Interviewer: A phenylalanine sits between acidic side chains on one helix of our target, a DUF1491 domain-containing protein from Alphaproteobacteria. A 94-residue minibinder is modelled against that helix and the neighbouring strands.

The target sequence is: MLHELKTEIWVGALIARAQIAGASAYVVKKGDLDVGSVIVKTASLNCPAELLVPSRNMSGDVIFVRFEPNQRLDGSVERSREFAIDQYIQKRIAQDRDLWVVEIEDKHGRNFLIEPVE

The starting binder is: MRERVEELRRRLEENPEDRRLVNDYLGALSEYASEAGSREAKREAAESIAYLADLIERKGVDKSLADYVIRAGMRYLARETGDIELAREFLRRR

In silico complex, binder last:
């Protein structure tokens, strides 16, 4: 569990912060209300897509890390960064029913996480 | 490329809530618009994205998928074609 709040509440707070700042934010996939893990996608017309995945630092504190997608699909043609991220998200959704996926569209590419991003 | 887009569209008409199929279609549609290069092809692609989002929304099953379709679809289209203003136009409609 990446935090002490129920996951539903943590996700609601994230979305509220984004919306207050004028960004669009929504739940792509709802997971377990209490203890589900959360991955956060950011994308906009102005900024490259990113996927932020929960982790822990050396001290055991919750952080988020930027996922680096594999943009080569068949070894010959590069797919867009966002397409590669979306392919990965589909895999995670299929593997983990408890997973939450949140998407945030902000023209400045902000993710609105209060945890450190590495 | 047109043939791949048409194949994916037919499959989506039978199963419009298949997220993998939706994603593949958005990618293929954006590639088609880029290769054709005309303003008409770009607009046709944008309208097709909007139609799919409307179809999913009218079925009333998965509003988040409809939101994904319009937002991600327009971003894919903008990236592949370079036409950011067209993407903004369609995003404002929602």
């Amino acid at each position: 569990m990446l935090h002490e709040l129920k996951t539903e509440i943590w996700v609601g707070a994230l979305i509220a912060r984004a919306q207050i700042a004028g960004a669009s934010a929504y739940v792509v996939k709802k997971g377990d209300l209490d203890v589900g893990s959360v991955i956060v996608k950011t994308a906009s017309l102005n900024c490259p897509a990113e996927l932020l995945v929960p982790s822990r630092n050396m001290s055991g504190d919750v952080i988020f890390v930027r996922f680096e997608p594999n943009q080569r699909l068949d070894g010959s043609v590069e797919r867009s960064r966002e397409f590669a991220i979306d392919q990965y998200i589909q895999k995670r959704i299929a593997q983990d029913r408890d997973l939450w996926v949140v998407e945030i569209e902000d023209k400045h590419g902000r993710n609105f996480l209060i945890e450190p991003v590495e | 490329m047109r043939e791949r887009v048409e194949e994916l569209r037919r499959r989506l008409e039978e199963n419009p809530e298949d997220r993998r199929l939706v994603n593949d279609y958005l990618g293929a549609l954006s590639e088609y618009a880029s290769e054709a290069g005309s303003r008409e092809a770009k607009r046709e692609a944008a309208e097709s994205i909007a139609y799919l989002a409307d179809l999913i929304e009218r079925k009333g099953v998965d509003k988040s998928l409809a939101d994904y379709v319009i937002r991600a679809g327009m971003r894919y289209l903008a990236r592949e074609t370079g036409d950011i203003e067209l993407a903004r136009e369609f995003l404002r409609r929602r």

How are the edits judged?

Designer: Every structure and outcome comes from a prediction, with nothing measured in a lab. Each round edits the running best binder and is compared with it.

Interviewer: What happens with N23->Q/D67->N?

Designer: The result is a better predicted binder and becomes the running best. On binder helix 2, N23 rests against target F83. The longer glutamine also reaches target D86 and Q87 and hydrogen-bonds to the F83 backbone. On helix 4, binder position 67 keeps its contact with target Y26 but sheds a negative charge, which may suit this acidic site. Either edit could be responsible.

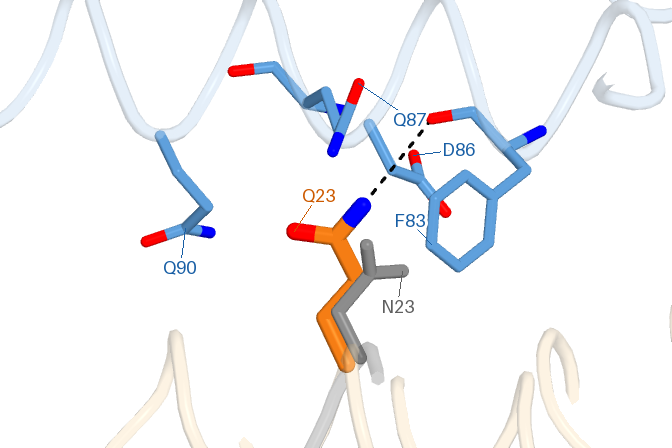
N23->Q beside target F83, D86, Q87 and Q90, with the old side chain gray, the new one orange and target residues blue. These views use one predicted model apiece and draw its polar contacts as dashes; the text follows the consensus of the predictions, so the two can differ.

Interviewer: And D24->E, next door on helix 2?

Designer: It is predicted to be tolerated, with no gain, so D24 stays. The aspartate only grazes target F83, and the glutamate finds no lasting partner.

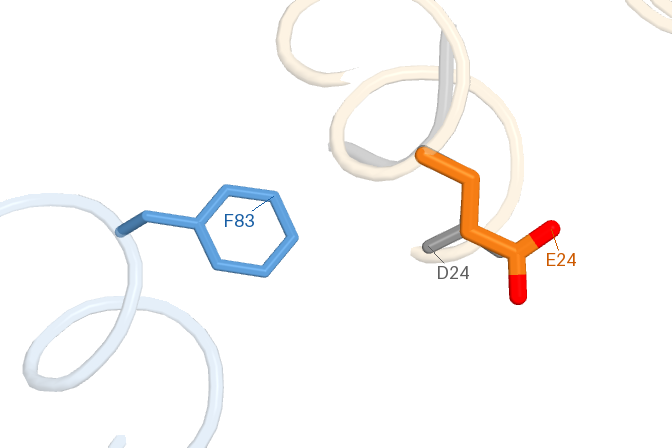
D24->E near target F83.

Interviewer: How does R19->F/R75->L/A78->L fare?

Designer: It scores below the running best. Binder R75, on helix 4, forms salt bridges with target E82, E103 and E105, whereas leucine merely brushes E82. Binder F19 gains packing but loses arginine's hydrogen bond to the target V28 backbone, and binder L78 makes no steady contact. The pose shifts, plausibly because the charge pairing is gone.

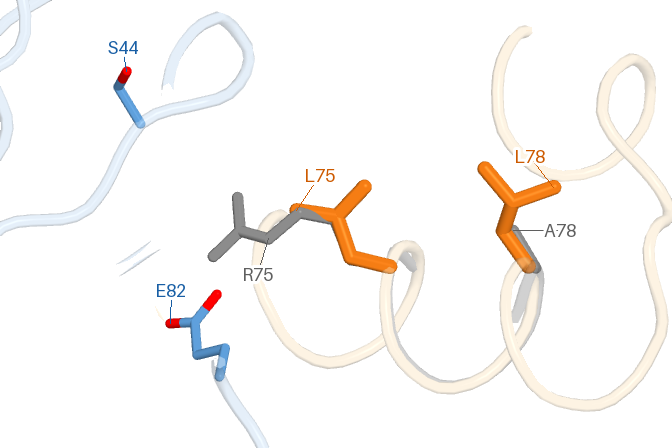
R75->L/A78->L near target S44 and E82, with the old binder laid onto the new pose.

Interviewer: What about Y68->G/R75->N, both on helix 4?

Designer: The predicted effect is negative. Glycine gives up the tyrosine's contact with target D86 and may loosen the helix. Binder N75 hydrogen-bonds to target E82, but a short, neutral amide cannot reproduce arginine's salt bridges. Both edits may contribute.

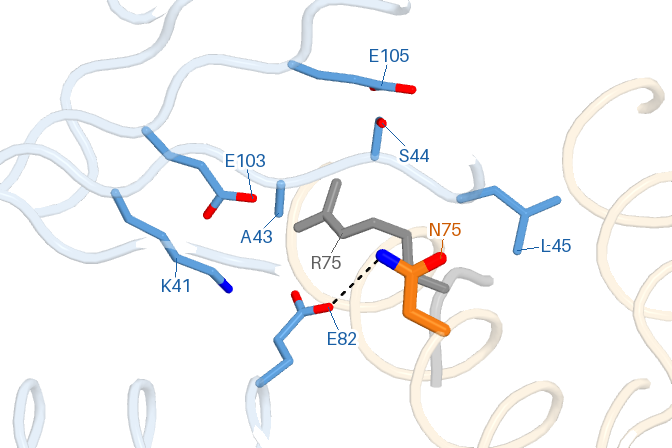
R75->N among target K41, L45, E82, E103 and E105.

Interviewer: The next round is R20->N/R75->Y/A87->F.

Designer: That is a far poorer predicted binder, with no reliable pose from which to read new contacts. Beforehand, binder R20 only skims target Q90, and A87, on binder helix 5, lies against target L45. Tyrosine removes the charge facing the target glutamates, and the two new rings may crowd the surface around L45.

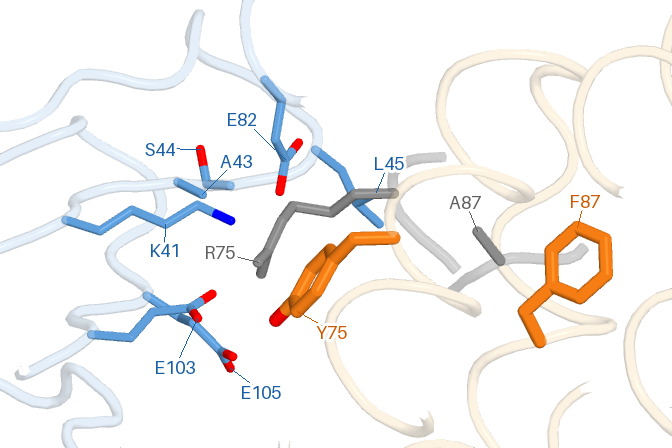
R75->Y/A87->F with target L45, E82, E103 and E105.

Interviewer: Where does R19->T/R75->E/R79->F land?

Designer: Below the running best, and in a different pose. Binder E75 now pairs with target R17. Binder position 79 trades hydrogen bonds to the backbone of target S44 and C47 for packing against G12 and I15, while binder T19 loses touch. An acid at 75 would probably be repelled by the target glutamates, which could explain the move.

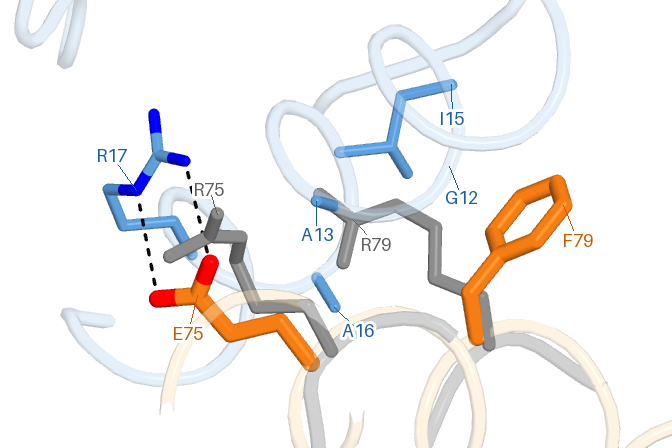
R75->E/R79->F near target G12, A13, I15 and R17, with the old binder laid onto the new pose.

Interviewer: And R19->H/R75->E/Y76->N?

Designer: This is predicted to be severely damaging, and the binder cannot be placed with confidence. In the running best, Y76 on helix 4 covers target E82 and F83 and hydrogen-bonds to D86. Removing that ring while reversing the adjacent charge may undo both sets of contacts. The histidine's share is unclear.

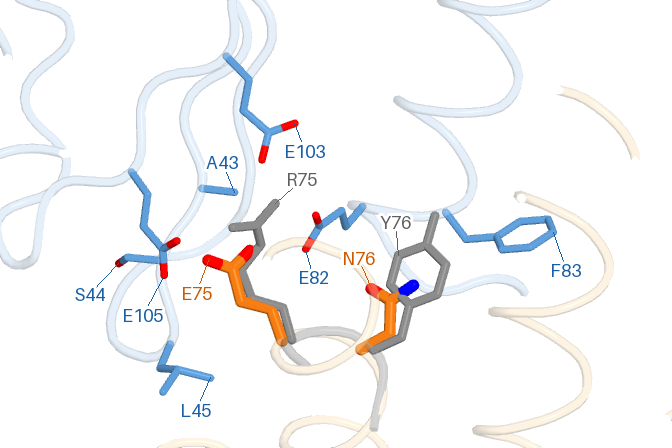
R75->E/Y76->N near target E82, F83, E103 and E105, with the variant laid onto the earlier pose.

Interviewer: What does R19->T/R20->T/Y76->Q do?

Designer: It scores far below the running best. Binder Q76 holds none of the tyrosine's contacts, T20 has no partner, and T19 only grazes target Y26 and V28. The pose shifts, and binder Q23 lets go of target F83 and D86. Keeping R75 is evidently not enough when these other contacts go together.

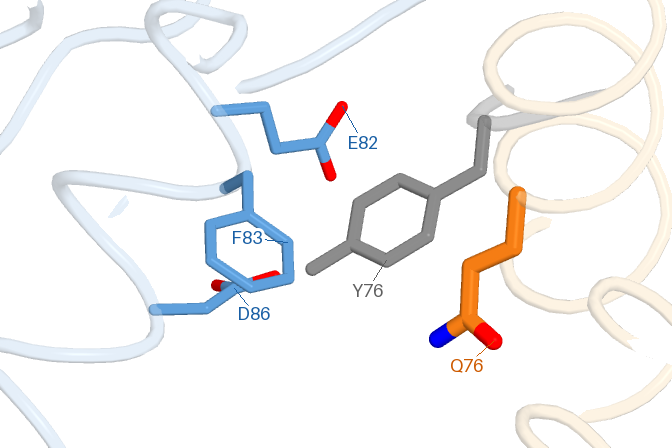
Y76->Q beside target E82, F83 and D86.

Interviewer: How about Q23->R/Y68->I/R75->V?

Designer: The predicted effect is strongly negative, and no dependable pose emerges. The original binder residues meet target F83, D86 and the glutamates. Valine cannot form salt bridges, and both it and isoleucine branch close to the backbone, which may fit poorly here. Their effects cannot be separated from that of Q23->R.

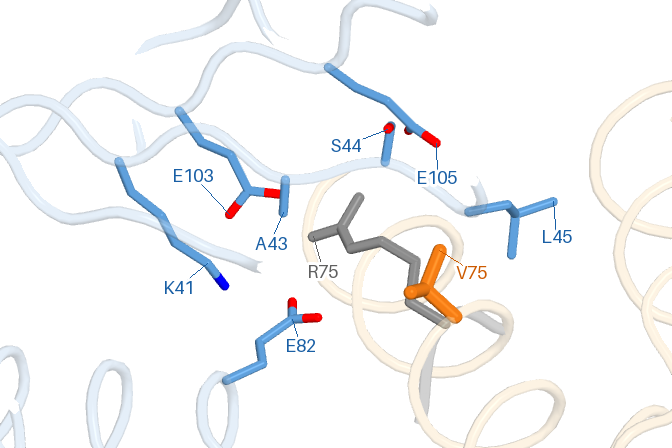
R75->V near target L45, E82, E103 and E105, with the variant laid onto the earlier pose.

Interviewer: What comes of E31->D, on helix 2?

Designer: It scores level with the running best and is not kept. Binder E31 has no steady partner in that design, while the aspartate forms a salt bridge with target R79. An ion pair at the rim may add little because water competes for both charges.

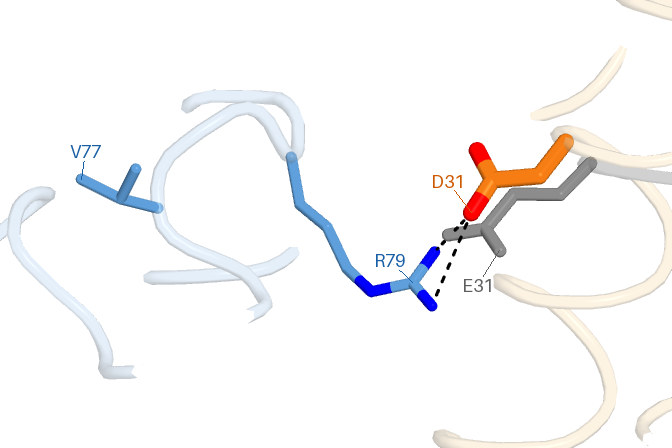
E31->D near target V77 and R79.

Interviewer: And R75->M/A87->F?

Designer: A much poorer predicted binder, without a trustworthy pose. Methionine is long enough to imitate some of arginine's packing against target A43, S44 and L45, but offers the glutamates no charge. Phenylalanine may also be too large where binder A87 meets target L45.

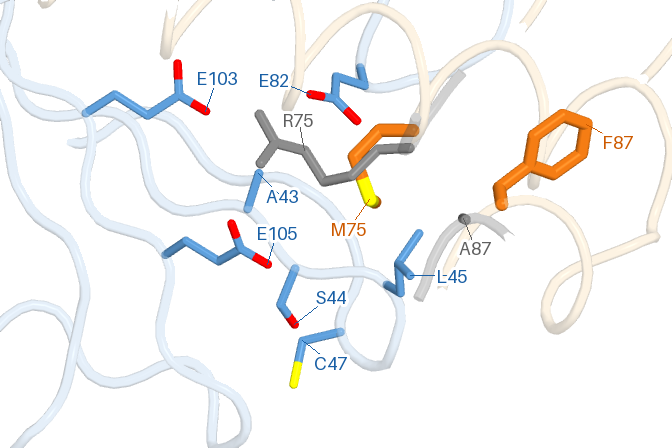
R75->M/A87->F with target A43, S44, L45, E82, E103 and E105.

Interviewer: How does A72->N/R75->L/L91->Y compare?

Designer: It scores far lower, and its placement is uncertain. Binder A72 originally just reaches target E82, and L91, on helix 5, rests on target L45. Enlarging both while removing the salt bridges at 75 may spoil shape and charge together.

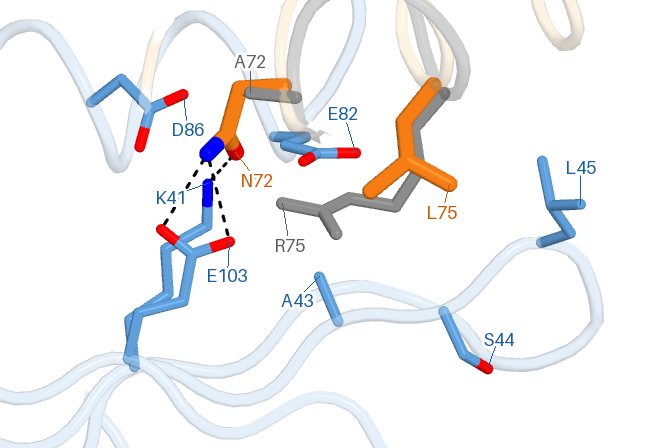
A72->N/R75->L near target L45, E82, D86 and E103.

Interviewer: What about Y68->M?

Designer: It is predicted to be advantageous and joins the running best. The tyrosine hydrogen-bonds to and lies against target D86, while methionine touches target V28, K41, D86 and I89. A flexible, nonpolar chain seems to fit this partly hydrophobic patch better. The gain comes despite losing that hydrogen bond and those from binder R19 and R71 to target V28 and S24.

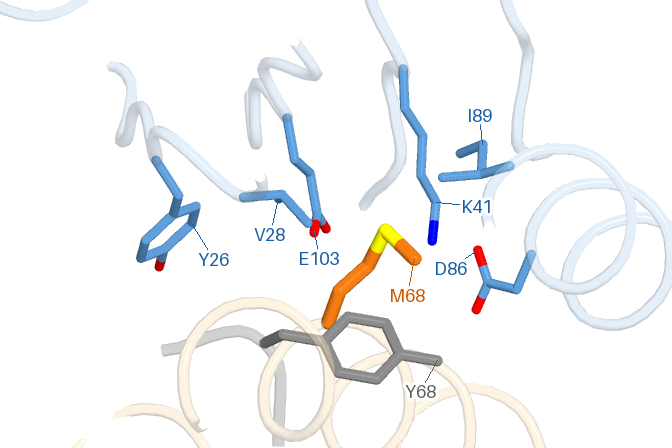
Y68->M among target Y26, V28, K41, D86 and I89.

Interviewer: The next round is L65->P/L91->V.

Designer: That pair is predicted to be damaging. Binder L65, on helix 4, contacts target V28, Q90 and I93, and binder L91 contacts target L45. Neither replacement keeps a steady contact, and the pose shifts. Proline may distort the helix, and valine may be too short to reach.

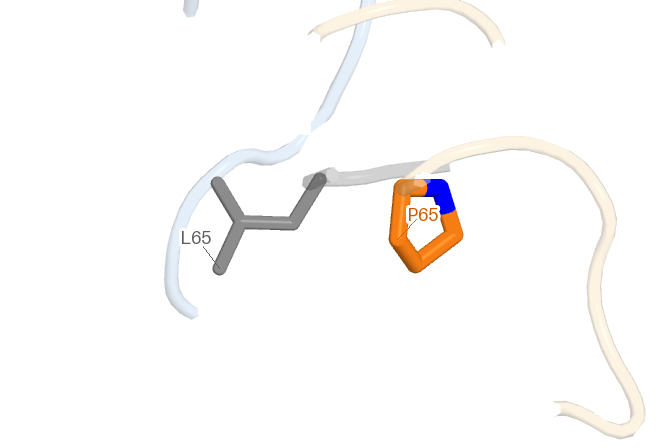
L65->P, with the old binder laid onto the new pose and no target residue close enough to draw.

Interviewer: And S64->P?

Designer: The predicted effect is neutral, so serine stays. Both side chains lie against target V28. Position 64 is nearer the start of binder helix 4, where proline is generally easier to accommodate. New polar contacts from binder R19 and R20 to target Q90 and E78 bring no net gain.

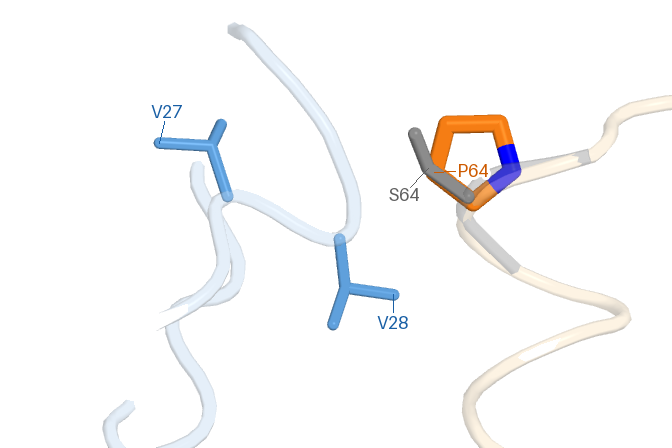
S64->P beside target V27 and V28.

Interviewer: What happens with S64->G/L65->Y/I70->Y?

Designer: It scores above the running best, and all three edits carry forward. The contacts do not really explain why. Binder G64 and Y65 only skim the target strand around V28, where their predecessors pack, and position 70 has no steady contact before or after. Binder R71 moves its packing from target Y26 to E105, so the helix may settle a little differently.

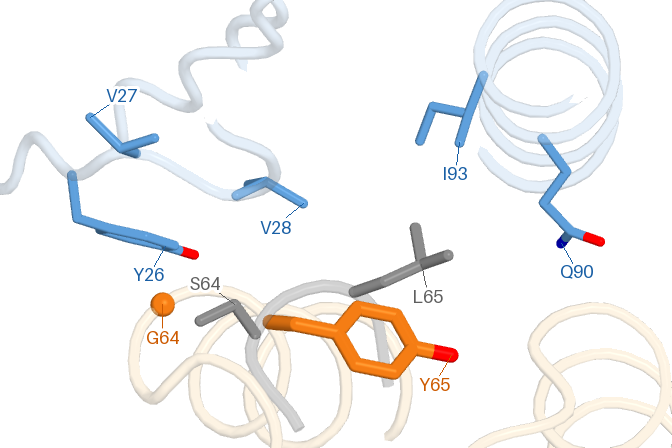
S64->G/L65->Y near target Y26, V27, V28, Q90 and I93.

Interviewer: How does R19->W/R20->L/Y76->E fare?

Designer: It is predicted to be tolerated, leaving the running best unchanged. Binder W19 keeps contact with target Q90 and adds D86, while L20 brushes target R79 and Q87. Binder E76 loses the tyrosine's bond to target D86 but still meets F83 and hydrogen-bonds to S80. These substitute contacts may be why it fares differently from R19->T/R20->T/Y76->Q, though the surrounding design has changed too.

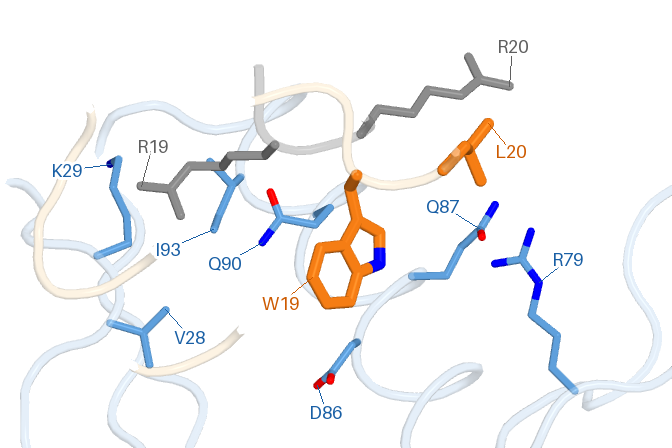
R19->W/R20->L near target R79, D86, Q87 and Q90.

Interviewer: And Q23->L/R88->F?

Designer: It scores about the same and is not adopted. Binder L23 still covers target F83, D86 and Q87, without the backbone hydrogen bond. On helix 5, F88 sits more firmly against target L45 than arginine does. Packing may be enough at 23, or a loss there may offset a gain at 88.

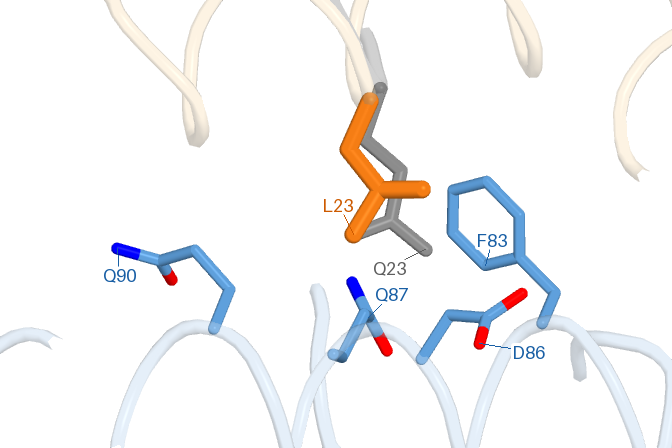
Q23->L beside target F83, D86, Q87 and Q90.

Interviewer: Which design is best overall?

Designer: The one carrying N23->Q/S64->G/L65->Y/D67->N/Y68->M/I70->Y. It is a far better predicted binder than the start, with a confidently modelled interface.

Its sequence is: MRERVEELRRRLEENPEDRRLVQDYLGALSEYASEAGSREAKREAAESIAYLADLIERKGVDKGYANMVYRAGMRYLARETGDIELAREFLRRR

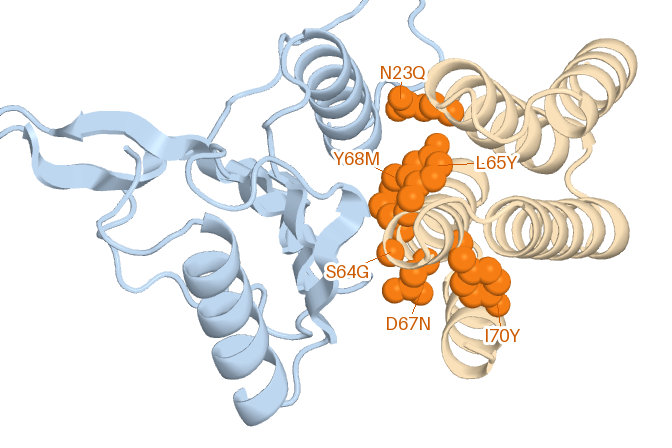
The whole final complex, with the target pale blue, the binder pale orange and side chains that differ from the start as orange spheres.

Interviewer: So what does this target want from a binder?

Designer: The predictions favor a long, positive side chain at binder position 75, reaching target E82, E103 and E105, with binder R71 also pairing with E105. Every variant that replaces R75 scores lower, although none changes it alone. They also favor flexible, nonpolar methionine at 68, which ends up against target Y26 and V28 and is the only gain traced to a single edit.

Around that core, they favor enough reach at binder 23, as with glutamine or leucine, to cover target F83, D86 and Q87. The best design also keeps binder Y76 against target F83, neutral N67 against target Y26, and L91 against target L45. Binder G64, Y65 and Y70 are supported only as a set.

On the evidence of combined edits, the predictions argue against a neutral or acidic residue at binder 75, proline at 65, and stripping the contacts at 19 and 76 together. Large rings at 87 or 91 are doubtful too, though they appear only alongside the loss of R75.